Side-chain swaps in a minibinder against FlgB

The target was FlgB, a rod protein of the flagellar basal body, from an unclassified member of the Planctomycetota. The site was a helical surface with exposed nonpolar side chains bordered by charged ones.

Target sequence: MAESARIAEYLEAGLRASSLRQAVIANNIANMATPGFRRSTLPFEKAFAEAVARGKPVDHQAVLRHIVQPRTGDLNPFGNDVHIDTEVGELVKNSMLYTTYARLLNRMYRQMELAMAPPGA

Starting binder, 92 residues: MSEEEEIILTRKEILEVIKEAAKDNLRPFIDFGRKGGYHKEDILEYFEEELELLFSIVIGIIDEDEGIEEIEIDDDDILEEFEEIYEKFDKK

Predicted complex (target, then binder):
């Protein structure tokens, strides 16, 4: 009965998490020439899947805590670990997820509008 | 107000959305796989893994019981577009 509201909450959390990751990636790109900068990532999918599997809400602050600096890549000529190929690849993968969440939410909101409208074609 | 007026996303609707999102991102995905030095077969395998992950996350939100047990995505049009785009990179 209330499963639609819970589904919408998870999709909204997914949209927010993927939007946050877009900002993280954009920040990496903005600092590709900044000596000493360390790139950040946001691998939220595993934690997100675990929360959903347990029927737990996805806490926005918990997502923020998954922002990490892997420190596994080679330094570029500017002395930081940002590689534009990597960042754009991550951006493309994130775009697929963001677009999916956005389209699904739009379909749910349109269904909600139809369910609330008076009968009449 | 009916209790049966629940908003439901069907498995078919979810697959359609995922396929649309995948097609929107296919060219850049192939481009970055090639720049990373991966062969065609590796790029396709990686793309399919990302699709399966995306599908499993979304299905887990909607219907956890039928999550990723069976990833049977009718992706013929995606594979067709993958081949077309990949050939263009190969031809210069």
């Amino acid at each position: 009965m209330a499963e639609s509201a819970r589904i919408a909450e998870y999709l909204e959390a997914g949209l927010r998490a993927s939007s946050l990751r877009q900002a993280v990636i954009a920040n990496n790109i903005a600092n590709m020439a900044t000596p000493g900068f360390r790139r950040s990532t946001l691998p939220f999918e595993k934690a997100f899947a675990e929360a959903v599997a347990r029927g737990k809400p996805v806490d926005h602050q918990a997502v923020l805590r998954h922002i990490v600096q892997p420190r596994t890549g080679d330094l570029n000529p500017f002395g930081n670990d940002v590689h534009i190929d990597t960042e754009v690849g991550e951006l493309v993968k994130n775009s697929m997820l963001y677009t999916t969440y956005a389209r699904l939410l739009n379909r749910m909101y349109r269904q909600m509008e139809l369910a609330m409208a008076p009968p009449g074609a | 107000m009916s209790e049966e007026e629940e908003i439901i996303l069907t498995r078919k609707e979810i697959l359609e959305v995922i396929k649309e999102a995948a097609k929107d991102n296919l060219r850049p995905f192939i481009d970055f796989g090639r720049k990373g030095g991966y062969h065609k077969e590796d790029i396709l395998e990686y793309f399919e893994e990302e699709l399966e992950l995306l599908f499993s996350i979304v299905i887990g939100i909607i219907d956890e019981d039928e999550g990723i047990e069976e990833i049977e995505i009718d992706d013929d049009d995606i594979l067709e577009e993958f081949e077309e785009i990949y050939e263009k990179f190969d031809k210069k």

All structures and binding outcomes here were computed rather than measured, and may be mistaken. Each mutant was made from, and compared with, the parent, meaning the best design at that point.

1. L9V, V17F and L54V together underperformed in silico. In the parent, loop residue L9 lay against target R107 and M108, V17 on helix 1 met target T100, R103 and L104, and L54 on helix 2 met target M96, L97 and T100. The mutant could not be placed reliably. Shortening the leucines while enlarging the valine may have spoiled the fit.

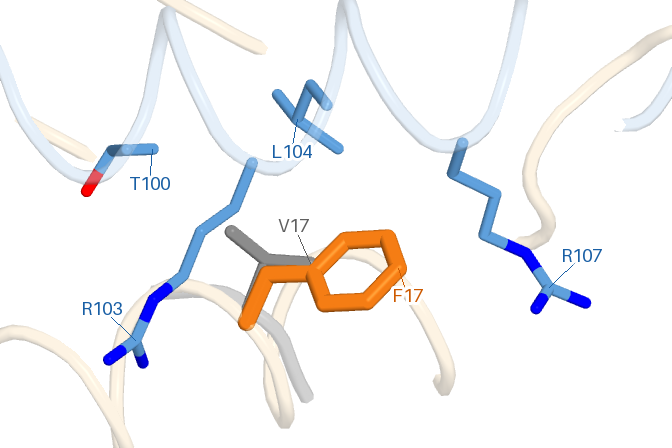
V17F beside target T100, R103, L104 and R107, with the old side chain gray, the new one orange and target residues blue. Here and below, any dashes link polar atoms that lie close in one sampled model; the text goes by what most predictions agree on, which may be fewer bonds.

2. Combining E6Y, E20Y and N25T was predicted to be harmful. Loop residue E6 had hydrogen-bonded to the backbone of target M1, while on helix 1, E20 had formed a salt bridge with target R103 and N25 a hydrogen bond with target S95. No dependable pose emerged, so the charge lost at position 20 was only one possible cause.

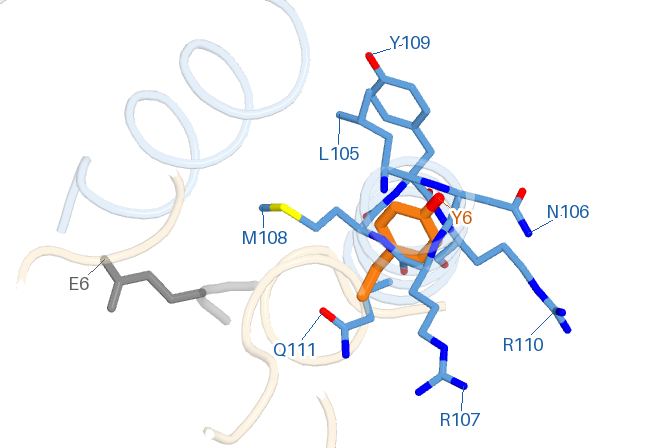
E6Y, with the mutant laid onto the parent's pose, near target R107, M108 and Q111.

3. D24E, on helix 1, was predicted to be harmless but brought no gain, so the parent stayed. Both acids formed a salt bridge with target R103, and binder E20 gained packing against that arginine. Its flexible side chain apparently accommodated either length.

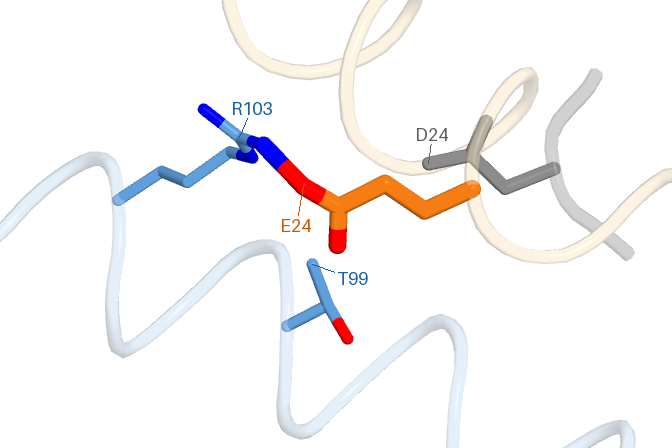
D24E with target T99 and R103.

4. The loop swap I8Q made no appreciable difference in silico and was dropped. Isoleucine and glutamine each only grazed target Q111, which suggested that little depended on this side chain.

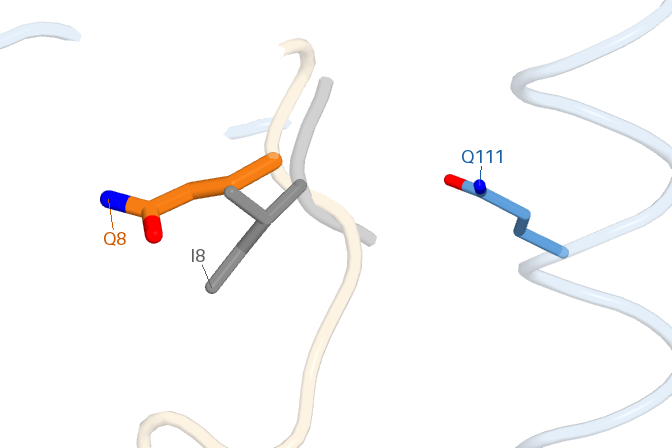
I8Q next to target Q111.

5. With I62L on helix 2, the mutant ran level with the parent in silico and was not kept. Binder I62 had made marginal contact with target I7. Leucine preserved size and nonpolar character, though its contacts were uncertain.

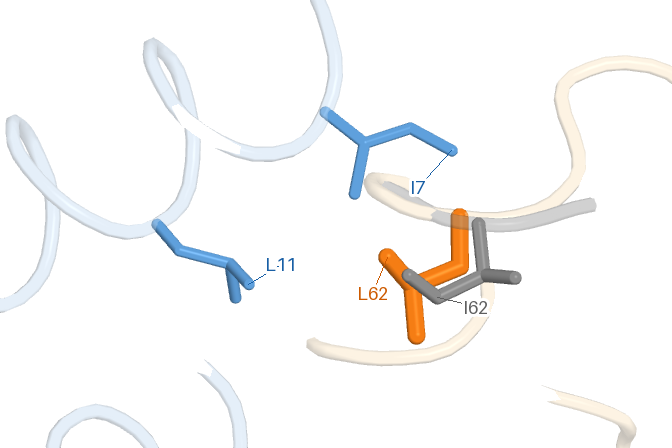
I62L near target I7 and L11.

6. E20D was predicted to be harmless, without enough benefit to replace the parent. The salt bridge to target R103 gave way to a backbone hydrogen bond with the same residue, so that particular ion pair seemed dispensable.

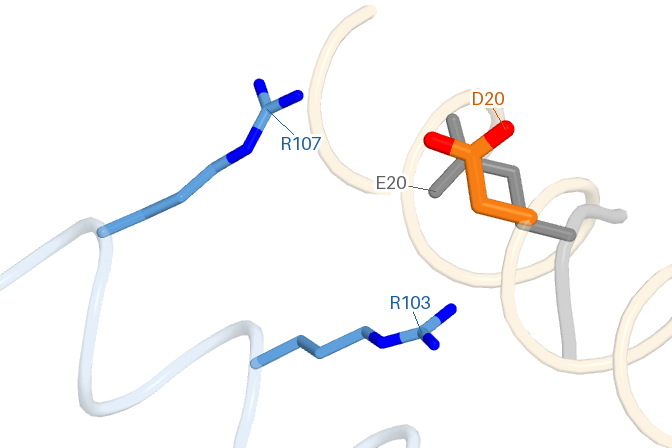
E20D with target R103 and R107.

7. The mutant carrying E5D, I7L, E13H and V17Q underperformed in silico. Binder I7 had rested against target S4, M108, Q111 and M112, whereas E5 only brushed target A115, and E13 target R107 and Q111. The new contacts were unresolved. A polar glutamine facing target L104, or altered branching at position 7, could have been responsible.

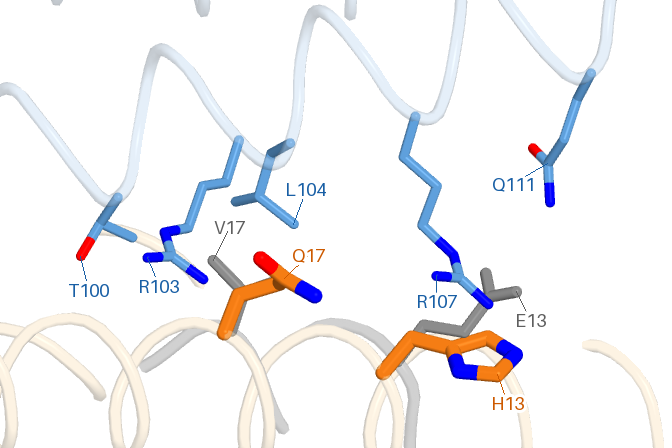
V17Q and E13H among target T100, R103, L104, R107 and Q111.

8. Together, E20W, N25L and E64W were predicted to be harmful. They removed the acid paired with target R103, the amide bonded to target S95, and a loop acid at the fringe of target V52. Hydrophobic replacements may have suited these positions poorly, but there was no trustworthy pose to confirm it.

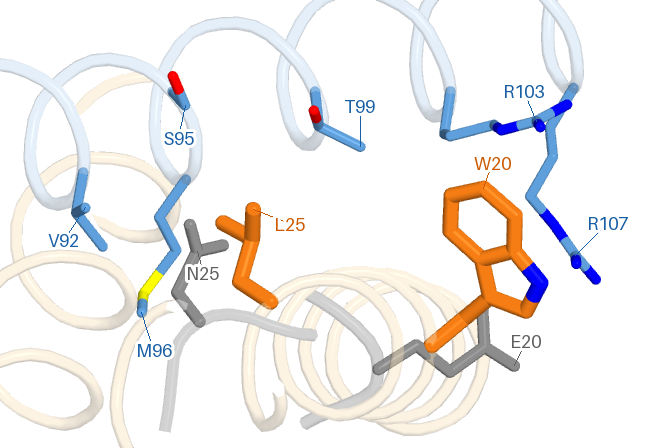
N25L and E20W near target S95, M96, R103 and R107.

9. E13D, on helix 1, outperformed the parent in silico and was carried forward. The glutamate had scarcely reached target R107 and Q111, whereas aspartate formed a salt bridge with R107. Binder F29 also gained contact with target M96, and binder F32 lost target V88. With the charge unchanged, the shorter side chain probably held its carboxylate in a better position.

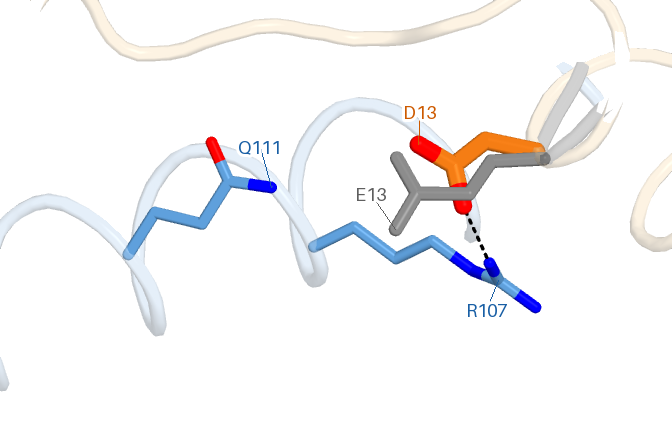
E13D with target R107 and Q111.

10. I7W, E50Q, I61V and E64F underperformed as a set in silico. Binder I7 had contacted target M108, Q111 and M112. On helix 2, E50 had leaned on target K93, and I61 on target Y10, L11, F48 and Y101, while binder E64 had no lasting partner. The mutant's placement was uncertain, but tryptophan may have crowded its site, or valine underfilled the aromatic patch.

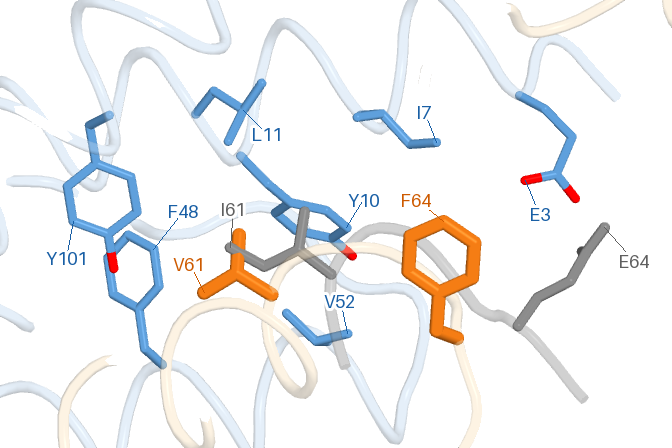
I61V and E64F near target Y10, L11, F48, V52 and Y101.

11. The combination of E6D, L9N, I18F and E50V was predicted to be very harmful. Binder E6 had sat near the like-charged target E3, L9 against target L104, R107 and M108, I18 at the edge of target T100, and E50 against target K93. No reliable pose was found. Putting polar asparagine on a largely nonpolar surface was one plausible cost.

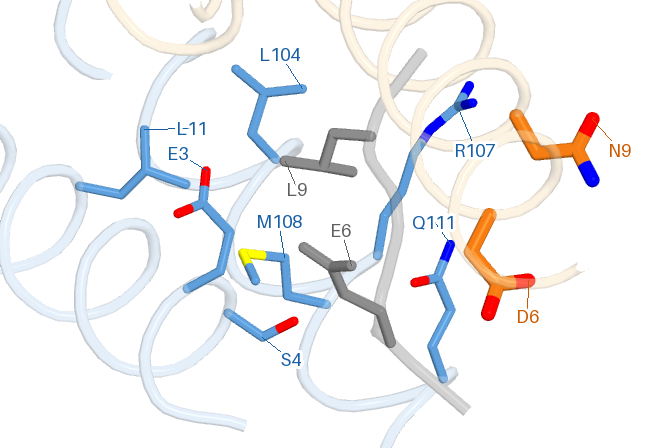
L9N and E6D, superimposed on the parent's pose, near target E3, L104, R107 and M108.

12. A mutant with F32I, I62E and E64Q underperformed badly in silico. On helix 1, F32 had covered target D85 and G89, while binder I62 had met target I7 and binder E64 lacked a stable contact. The new arrangement was unclear. Losing a flat ring over glycine, or bringing a charge beside isoleucine, might have contributed.

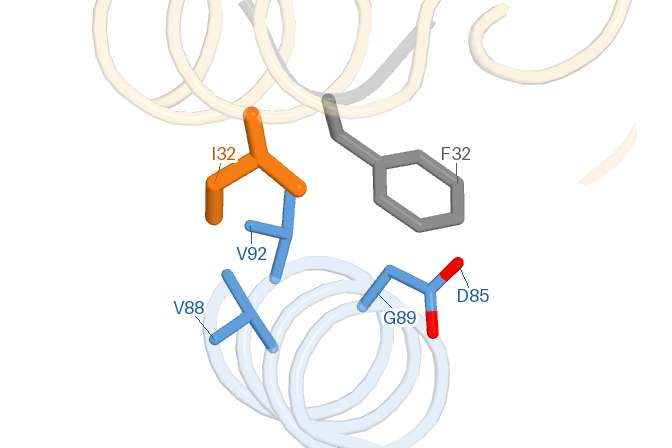
F32I with target D85, V88, G89 and V92.

13. G60P, on helix 2, was predicted to be helpful and entered the parent. Like glycine, proline only skimmed target V52, but elsewhere binder I7 gained target A115 and binder I14 gained target L104. Proline often disrupts helices, and the local contacts did not explain the benefit. Its restricted backbone may have shifted how the binder sat.

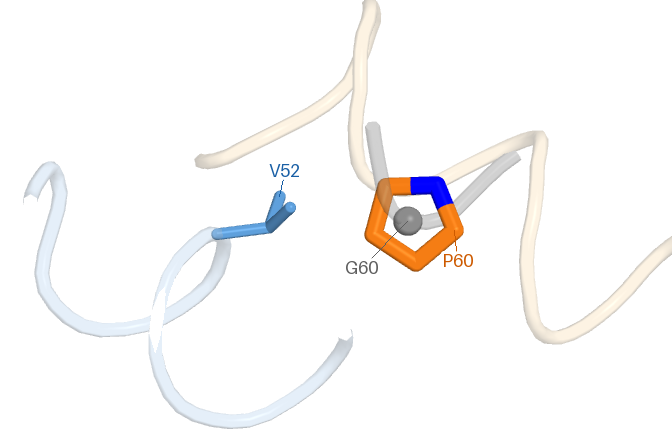
G60P near target V52.

14. On its own, F47L on helix 2 was predicted to be severely harmful. The phenylalanine had pressed against target M96, and the mutant had no well-defined pose. Aromatic rings pair favorably with methionine, so the smaller leucine probably lost that packing or supported the binder's own fold less well.

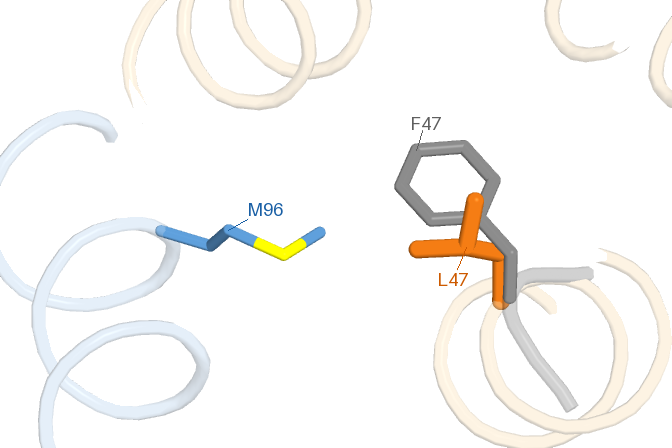
F47L, laid onto the parent's pose, beside target M96.

15. E20W, F29I, V58Y and E64F jointly underperformed by a wide margin in silico. Binder E20 had paired with target R103, F29 had covered target V92, V58 had lightly touched target T100, Y101 and L104, and E64 had no regular partner. Tyrosine may have been too large at position 58, but without a credible pose the cause remained open.

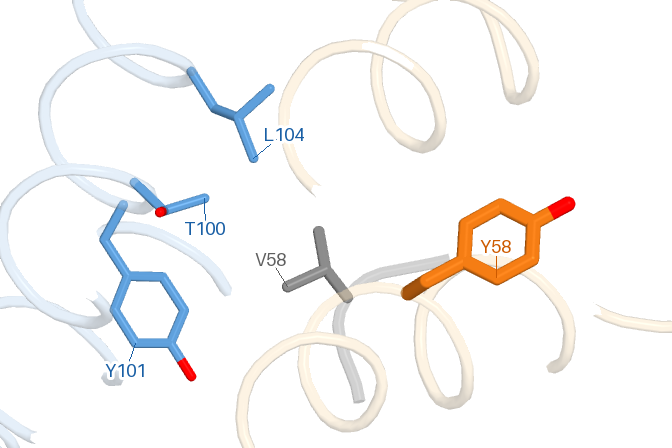
V58Y facing target T100, Y101 and L104.

16. With A21T, E52R, I57L and D90S, the mutant outperformed the parent in silico, and all four swaps were kept. On helix 1, T21 retained alanine's contact with target T99, reached target M96 and hydrogen-bonded to target R103. On helix 2, L57 kept target E45 and added target L97. Binder positions 52 and 90 had no persistent target contact before or after, and binder N25 lost its bond to target S95. T21 and L57 seemed the likelier contributors, though neither was tested alone.

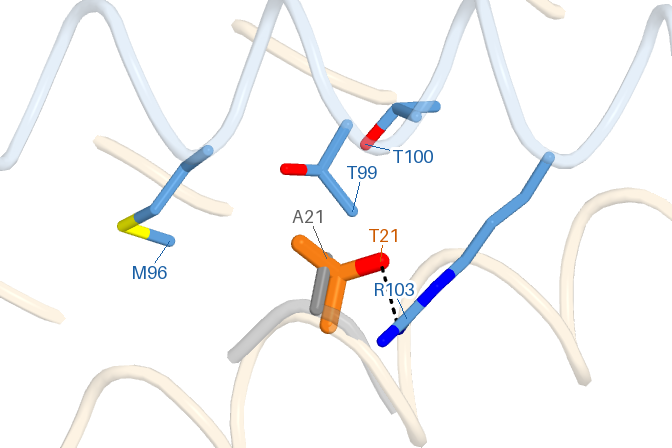
A21T with target M96, T99, T100 and R103.

17. The single swap I61Q was predicted to be strongly harmful. Isoleucine had nestled among target I7, Y10, F48 and V52, whereas glutamine held no stable contact. Binder F29 picked up target K93, which did not compensate. The hydrophobic patch appeared to be a poor home for an amide.

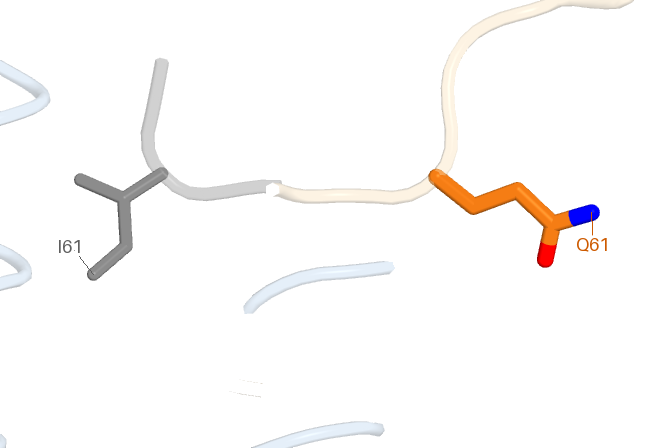
I61Q, with the parent laid onto the mutant's pose and no target residue close enough to draw.

18. F32Y, G36A and D74V were predicted to be helpful together and were carried forward. Y32 stayed over target G89 but lacked phenylalanine's contact with target D85. Binder positions 36 and 74 engaged the target in neither design, so the contacts left the gain unexplained. Alanine may have steadied helix 1, since it favors helices more than glycine does.

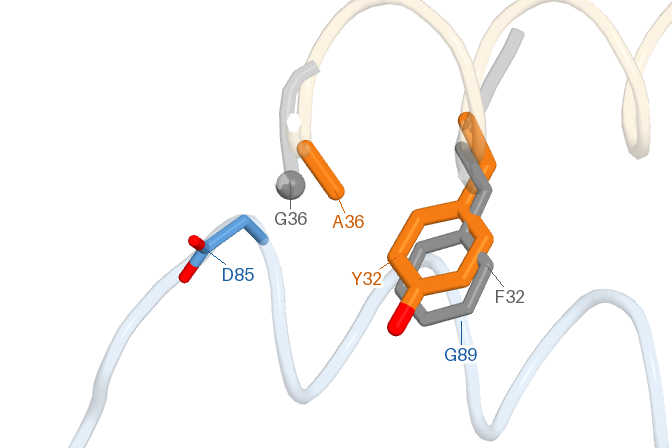
F32Y and G36A near target D85 and G89.

19. The loop swap E5Y was predicted to be neutral and was not adopted. Unlike glutamate, tyrosine settled against target A115, but binder I7 lost its contact with that residue. The two changes may have cancelled out.

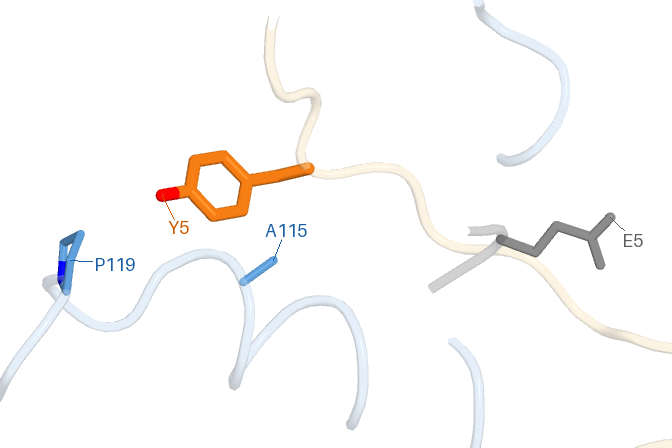
E5Y, with the parent laid onto the mutant's pose, near target A115 and P119.

The best design was mutant 18, carrying E13D, A21T, F32Y, G36A, E52R, I57L, G60P, D74V and D90S. It far outperformed the starting binder in silico, and its interface was predicted with confidence.

Final binder: MSEEEEIILTRKDILEVIKETAKDNLRPFIDYGRKAGYHKEDILEYFEEELRLLFSLVIPIIDEDEGIEEIEIVDDDILEEFEEIYEKFSKK

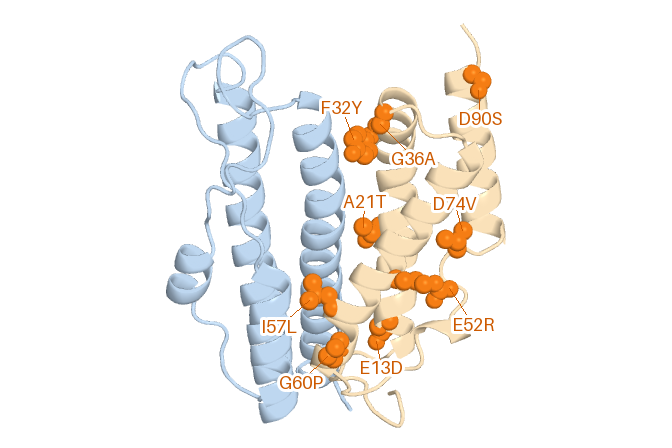
The whole final complex, with the target pale blue, the binder pale orange and side chains that differ from the start as orange spheres.

Against this target, the predictions favored a long nonpolar face edged with acids. The clearest requirements were an aromatic F47 against target M96 and a hydrophobic I61 against target Y10, F48 and V52. Binder F29, L51, L54 and L57 extended this surface across target V92, M96 and L97, while binder I7, L9, I14 and V17 covered the stretch from target T100 to A115.

Binder acids at 13, 16, 20 and 24 faced target R103 and R107. Aspartate was preferred at 13, and either acid served at 20 and 24. Proline at binder position 60 was favored on its own, whereas T21, Y32 and L57 were supported only in combinations. The predictions argued most directly against trading the ring at 47 for leucine or making 61 polar. Less certainly, because those swaps came in groups, they disfavored polar or resized side chains at binder positions 9 and 17, and bulky aromatics in place of the acid at 20.